Researcher: The target is a DUF371 domain-containing protein from Nitrososphaerota, possibly a single domain of it. Its sequence is: MVQDEVIFYGHPNVQSLHGKTVEITKDEHLTLRGDCIIGVRASKACADLDETLKRRLASNDSVVSIEIMVGSETFVINGRGDERISLQNPHDIVIRKTNFVCPRTLSVRCDKASSDVPRKIVKMLQDKDAKGIFRITIE

The starting design, a 90-residue minibinder, is: MSDKKKAKAIIKELKPIFIRTFERLLSKEEIDQEEYSQSEIESVVDEAIEKNEKKLIKEVLSKKSKDAVIDAVDKIIDEPVKKEIERRKQ

Predicted complex (target, then binder):
Amino acid sequence: MVQDEVIFYGHPNVQSLHGKTVEITKDEHLTLRGDCIIGVRASKACADLDETLKRRLASNDSVVSIEIMVGSETFVINGRGDERISLQNPHDIVIRKTNFVCPRTLSVRCDKASSDVPRKIVKMLQDKDAKGIFRITIE
Amino acid sequence: MSDKKKAKAIIKELKPIFIRTFERLLSKEEIDQEEYSQSEIESVVDEAIEKNEKKLIKEVLSKKSKDAVIDAVDKIIDEPVKKEIERRKQ
């Protein structure tokens, strides 16, 4: 088991309405165009993730579990690694339902996107002081 | 005049946020960012700002907070950036 965690915070403009992705970002600002974003001021971006985790994600055979935890609420997304995953982006982390890979891509072929996040969690994340944990696990 | 210069300075300070917005839109459209150089991304943002300068200055001067300015400017920039992405996909 290899695991890493990213702390992130809410923002009044969190919408979580994109049908293909979920994103967290180190950015402090979130405009309404960022409809895939669930959190800002993230403690880590792709480039900052554990090096063992990065190597495991760069495999087509890797099975990835992502837990989004806010207060007592947990939402789970399951996805895959991909040999093209580089995790070089210093600003963002993105997970995707599709198989598209770029330097922001953590996981592909995910079973959920930001539009699937329960609205209770989304409402909690509209508070700028709400704290979330984005936990990445590869068995 | 001083107000107009101040608004232009604010718009210039916010430019990195709009570059990030364009990069995010490319990511959402699943466009390989290697197909766009950093100078091309900056050029699209600069053109959007230039074409909408009067409107942007008006919005910057009317807003009471940095977040409100960012939201207003982003809304104005959104359509030109989307049009450029659509044009390039053809």

What is the site like?

Modeller: It spans strands and loops, with an acidic patch at target Glu23, Asp27 and Asp92, positive charges at Arg33, Arg96 and Arg104, and a loop carrying Thr98, Phe100 and Pro103. The binder meets it with helix 1, the following loop and helix 3. All structures and binding changes here are computed, not measured.

Researcher: Each candidate alters the working design, the best binder so far. What about Glu30→Trp in the binder's loop?

Modeller: Glu30 hydrogen-bonds to target Thr98 and rests against it and Phe100. The replacement is predicted to bind worse. Tryptophan leaves both partners for target Lys20, which apparently doesn't compensate.

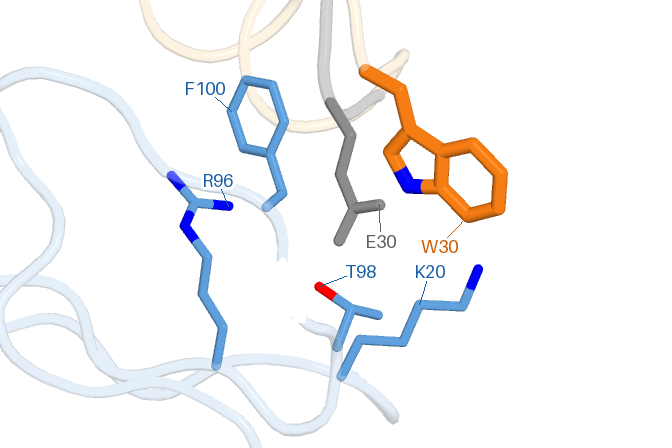
Glu30→Trp near target Lys20, Thr98 and Phe100, with the old side chain gray, the new one orange and target residues blue. Only one of the repeated predictions is pictured each time, with dashes for its possible hydrogen bonds; the text counts only contacts that most of the models share.

Researcher: And Glu30→Tyr, facing the same target Thr98 and Phe100?

Modeller: It underperforms in silico. Tyrosine keeps the packing but loses the hydrogen bond, and binder Ser27 loses its backbone bond to target Arg96. Covering this surface is probably not enough without the polar contact.

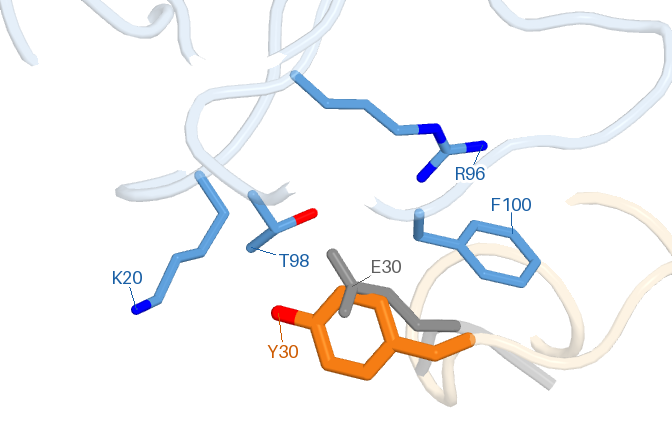
Glu30→Tyr beside target Arg96, Thr98 and Phe100.

Researcher: What about Arg20→Glu with Ile70→Glu?

Modeller: Arg20, in helix 1, forms salt bridges with target Asp27 and Asp92, touches His91 and lies near Arg104. Ile70, in helix 3, leans on target His29. This candidate comes out far behind in the prediction, with no reliable placement. Charge repulsion or lost hydrophobic packing could contribute, but the pair doesn't separate them.

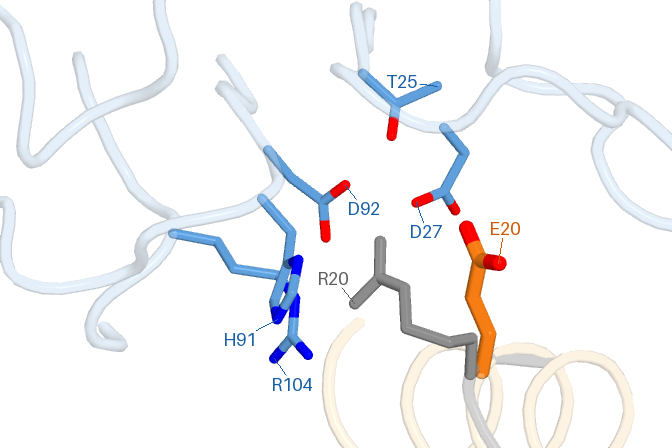
Arg20→Glu, overlaid on the earlier pose, near target Asp27, His91 and Asp92.

Researcher: How about Glu30→Val with Ile31→Phe?

Modeller: Glu30 holds target Thr98 and Phe100, while its loop neighbour Ile31 only grazes Phe100. The modelled interaction gets much weaker. The binder's position becomes uncertain, so the new contacts are unknown and neither replacement can be singled out.

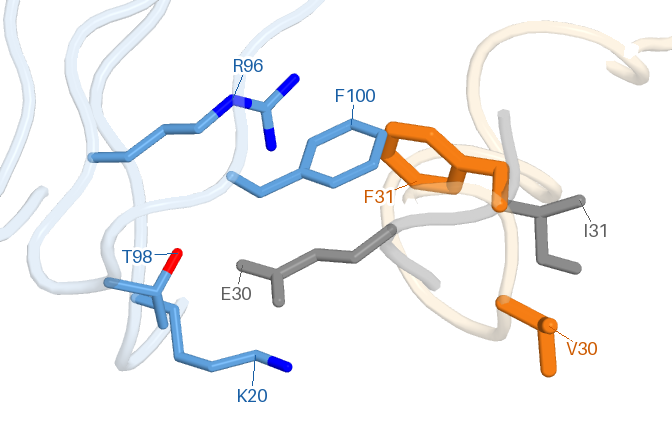
Glu30→Val and Ile31→Phe, overlaid on the earlier pose, near target Thr98 and Phe100.

Researcher: What does Asp74→Ser do in helix 3?

Modeller: Asp74 hydrogen-bonds to target Thr31 and pairs with Arg33. Predicted binding is about the same, so aspartate stays. Serine merely brushes Thr31, suggesting those bonds add little net benefit.

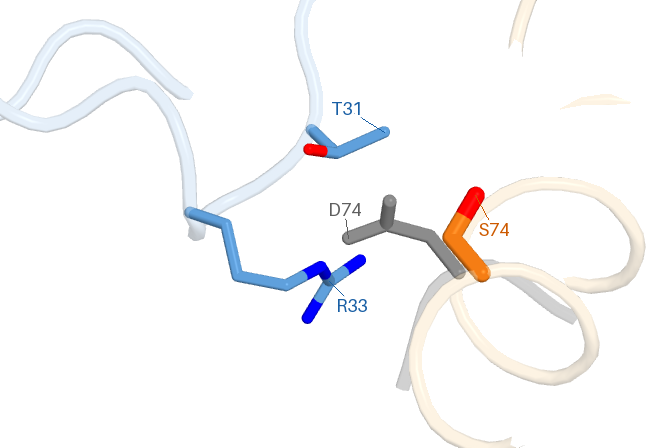
Asp74→Ser beside target Thr31 and Arg33.

Researcher: And Asp32→Trp in the loop?

Modeller: Asp32 hardly reaches target Phe100. The candidate comes out level in the prediction and isn't kept. Tryptophan spreads over target Phe100, Cys102 and Pro103, so added contact alone need not bring a gain.

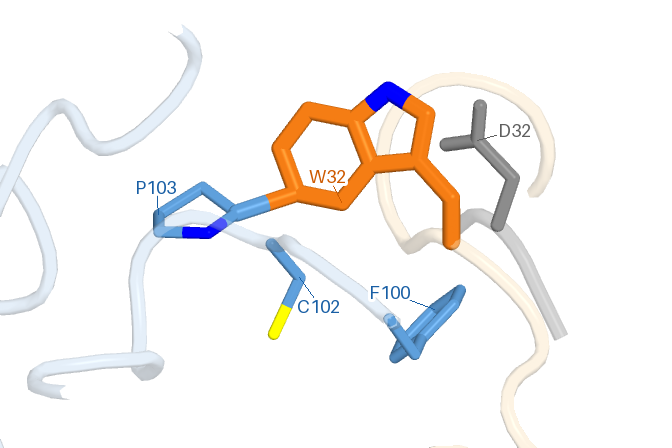
Asp32→Trp beside target Phe100, Cys102 and Pro103.

Researcher: What about Thr21→Gln in helix 1?

Modeller: Thr21 sits against target Arg33. The replacement is predicted to stabilize the complex and joins the working design. Glutamine itself only skims target Thr31, but binder Asp71 gains a salt bridge to Arg33 and a hydrogen bond to the target's Leu32 backbone, while binder Lys75 settles against Arg33. The benefit may be indirect, letting helix 3 engage that loop better.

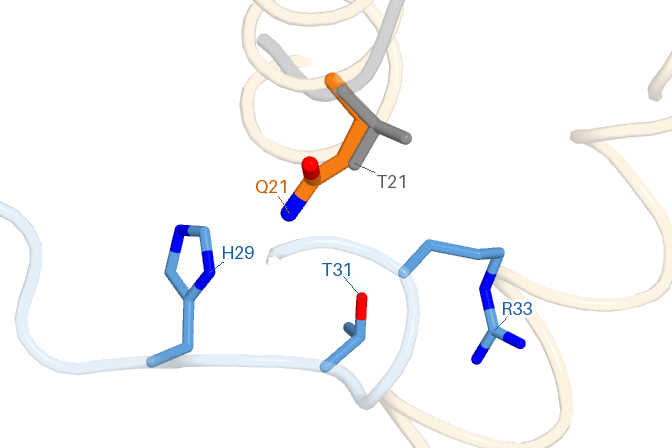
Thr21→Gln near target His29, Thr31 and Arg33.

Researcher: What happens with Asp71→Asn?

Modeller: Asp71 has those new bonds, plus a backbone hydrogen bond with target Arg33. The modelled interaction is essentially unchanged, and asparagine isn't adopted. It makes only glancing contacts, but binder Asp78 picks up a salt bridge to Arg33, perhaps offsetting the loss.

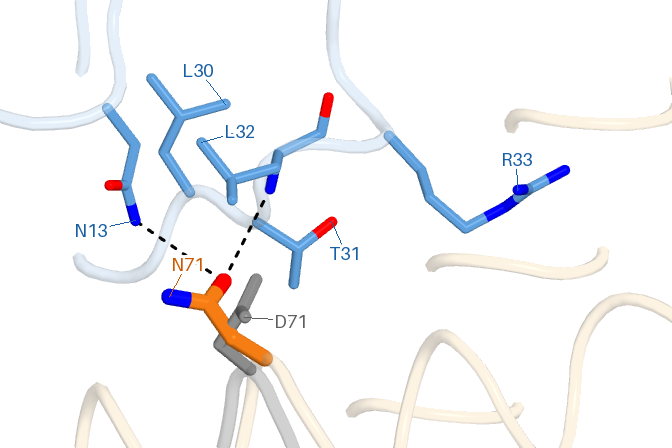
Asp71→Asn near target Asn13, Leu32 and Arg33.

Researcher: And Ile17→Met in helix 1?

Modeller: Ile17 lies against target His29. The candidate performs about equally in silico, so isoleucine stays. Methionine finds no lasting contact, and binder Asp71 trades its Leu32 bond and Arg33 salt bridge for a bond to His29. Binder Asp67 also reaches His29, so gains and losses may cancel.

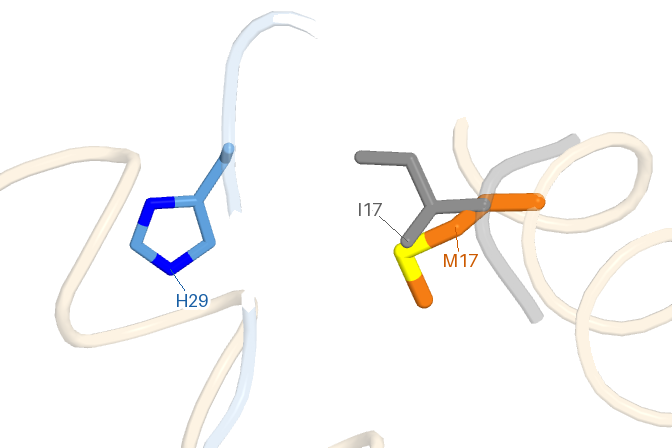
Ile17→Met beside target His29.

Researcher: What about Asp71→Glu?

Modeller: Asp71 bonds to target Arg33 and the Leu32 backbone. Glutamate is predicted to bind better and is carried forward. It keeps those bonds and adds packing against Leu32, probably thanks to its extra methylene. Elsewhere, binder Glu23 and Gln33 regain bonds to target Arg104.

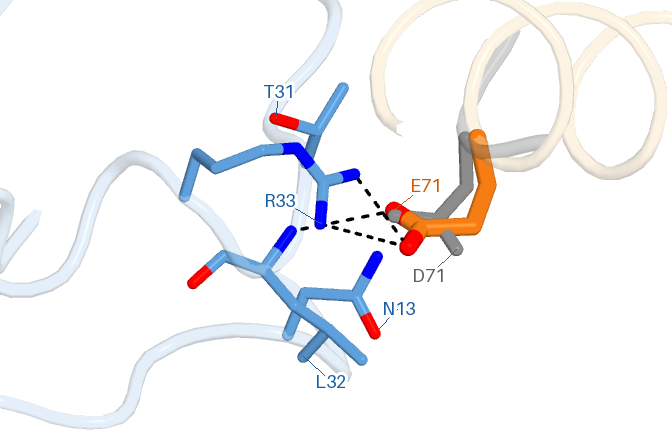
Asp71→Glu near target Thr31, Leu32 and Arg33.

Researcher: And Glu71→Gln, at that same contact with target Leu32 and Arg33?

Modeller: The modelled interaction gets weaker. Glutamine holds Leu32 but loses the bonds to Arg33, and a salt bridge from binder Asp78 doesn't rescue it. Since neutralizing the shorter aspartate made little difference, glutamate's advantage seems to need reach and charge together.

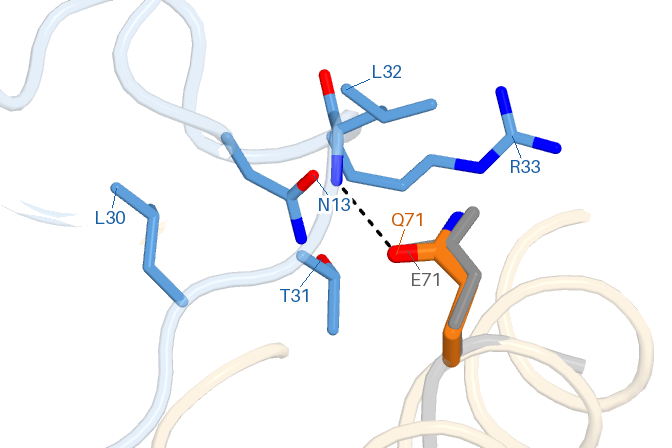
Glu71→Gln near target Thr31, Leu32 and Arg33.

Researcher: How does Gln33→Glu with Asp78→His fare?

Modeller: Binder Gln33, in the loop, hydrogen-bonds to target Arg104, and Asp78, in helix 3, touches target Arg33. The pair outperforms the working design in silico, and both are kept. Glu33 forms a salt bridge with Arg104 and rests on target Pro103, while His78 still touches Arg33. The new charge pair is a plausible cause, though its effect isn't isolated.

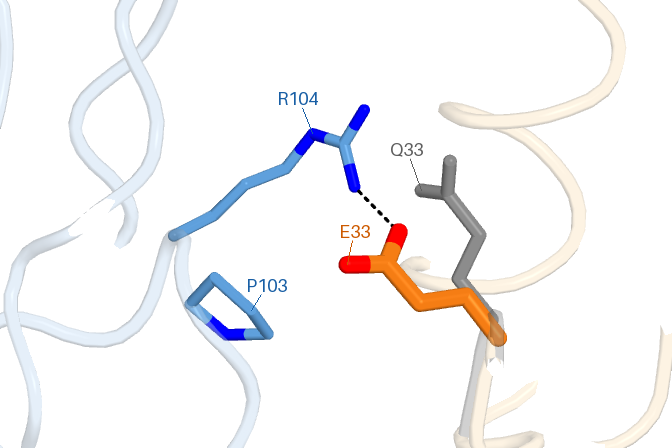
Gln33→Glu beside target Pro103 and Arg104.

Researcher: What about Arg20→Glu alone?

Modeller: Arg20 still bridges target Asp27 and Asp92. Predicted binding hardly moves, so arginine stays. Glutamate sits near both acids but gains a hydrogen bond to target His29, and removing a positive charge near target Arg104 may also compensate. That points to Ile70→Glu, or the combination, for the earlier large loss, although the surrounding design has since changed.

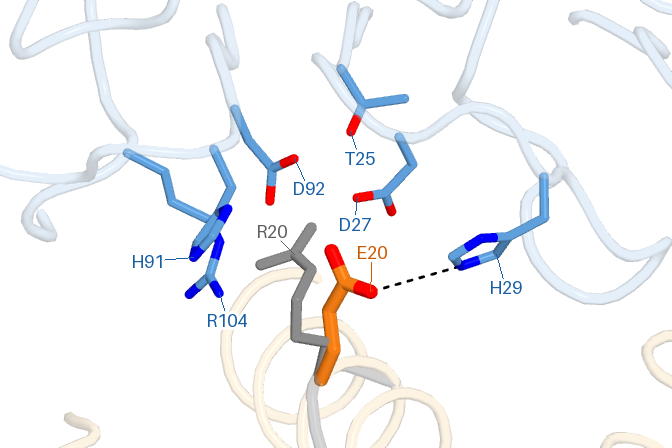
Arg20→Glu near target Asp27, His29, Asp92 and Arg104.

Researcher: And Glu33→Trp?

Modeller: Binder Glu33 contacts target Pro103 and pairs with Arg104. The replacement is predicted to destabilize the complex. Tryptophan scarcely meets Arg104, and binder Arg24 and Lys75 each lose a contact. Bulk seems a poor substitute for a polar partner to that arginine.

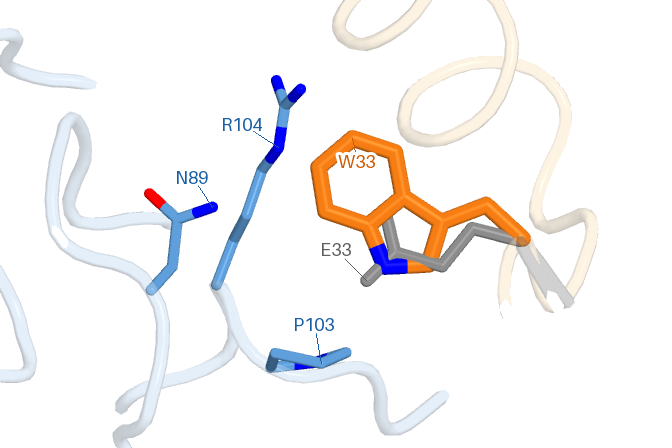
Glu33→Trp near target Asn89, Pro103 and Arg104.

Researcher: What does Ile31→Lys do?

Modeller: Ile31 has just a light contact with target Phe100. The candidate is predicted to bind far worse. Lysine touches Phe100 just as lightly, so its own contacts don't explain this. However, binder Glu33 loses its salt bridge to target Arg104, and binder Glu71 loses part of its hold on target Leu32 and Arg33. Isoleucine may support the loop's shape.

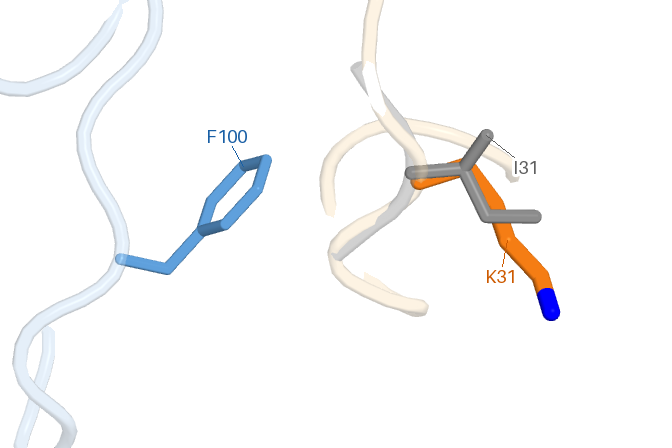
Ile31→Lys beside target Phe100.

Researcher: What about Arg20→Val with Asp74→Asn?

Modeller: Arg20 pairs with target Asp27 and Asp92, and Asp74 bonds to target Thr31 and Arg33. This candidate underperforms by a wide margin in silico, and no dependable arrangement emerges. Each position tolerated a different single replacement, so the cause could be these particular side chains or disturbing both helices at once.

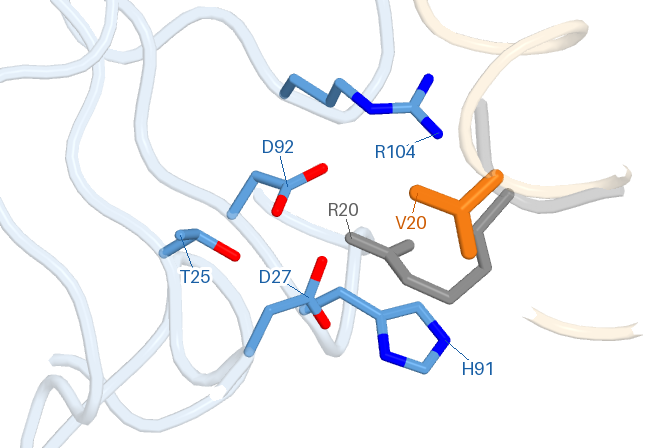
Arg20→Val, overlaid on the earlier pose, near target Asp27, His91 and Asp92.

Researcher: And Arg20→Lys with Glu71→Asp?

Modeller: Arg20 spans those two target aspartates, while Glu71 holds target Leu32 and Arg33. The pair comes out behind in the prediction. Lysine reaches only Asp27. Aspartate bonds to target His29 and keeps the backbone bond with Arg33, but loses Leu32 and the salt bridge. Both charges are preserved, so geometry probably matters, consistent with the earlier preference for Glu71.

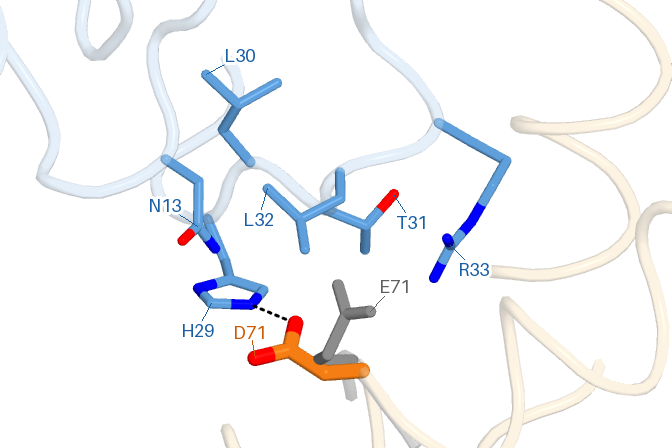
Glu71→Asp near target His29, Leu32 and Arg33.

Researcher: How about Arg24→Val with Glu30→Met?

Modeller: Arg24, in helix 1, forms salt bridges with target Glu23, Asp27 and Asp92, hydrogen-bonds to Thr25 and touches Ile37. Glu30 holds target Thr98 and Phe100. Together the replacements are predicted to destabilize the complex. Valine retains only Ile37, and methionine keeps the packing without the Thr98 hydrogen bond. Lost polar contacts at either position could be responsible.

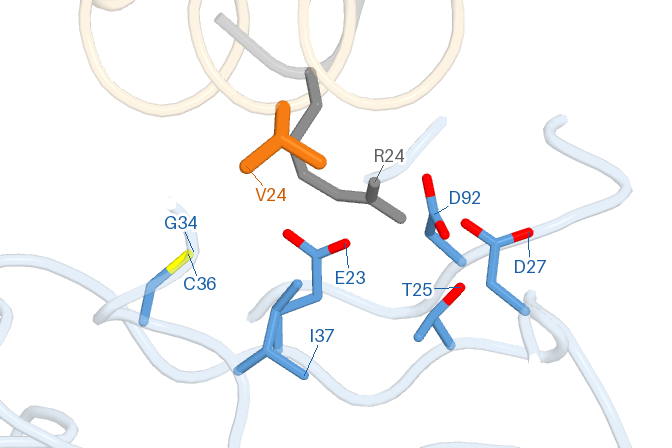
Arg24→Val near target Glu23, Asp27, Ile37 and Asp92.

Researcher: Which design is best overall?

Modeller: The one carrying Thr21→Gln, Gln33→Glu, Asp71→Glu and Asp78→His. It is predicted to bind far better than the start, with a confidently modelled interface. Its sequence is: MSDKKKAKAIIKELKPIFIRQFERLLSKEEIDEEEYSQSEIESVVDEAIEKNEKKLIKEVLSKKSKDAVIEAVDKIIHEPVKKEIERRKQ

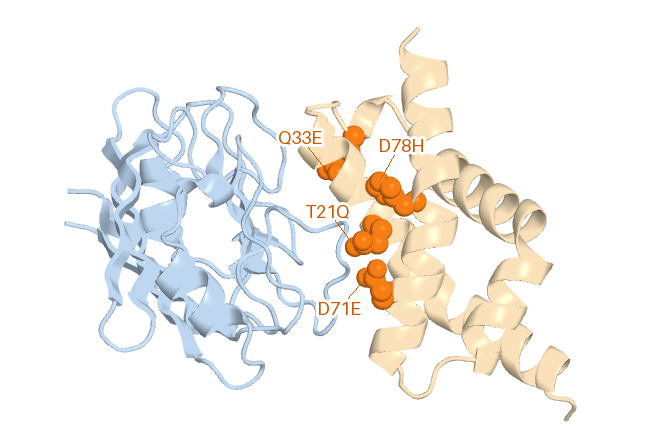
The final complex, with the target pale blue, the binder pale orange and side chains that differ from the start as orange spheres.

Researcher: What does this target want from a binder?

Modeller: The predictions favor glutamates facing two target arginines. Binder Glu71 is the clearest case, with the length to lie against target Leu32 and the charge to pair with Arg33. Binder Glu33 suits target Arg104, though it arrived together with His78. They also favor binder Glu30 for its bond to target Thr98, and Gln21 and Ile31, which seem to act indirectly.

In helix 1, binder Arg24 engages the acidic patch, Ser27 bonds to target Arg96, and Lys28 pairs with target Asp35. In helix 3, Ile70 covers target His29. None of these is changed alone, so their individual worth is uncertain. Binder Arg20 and Asp74 look well connected, yet each tolerates a replacement that removes its salt bridges.

The predictions disfavor large aromatics at binder positions 30 and 33, lysine at 31, and a shorter or neutral side chain in place of Glu71. They strongly disfavor the paired replacements at 20 and 70, 20 and 74, and 30 and 31. Overall, they favor polar side chains of the right reach and charge over added bulk.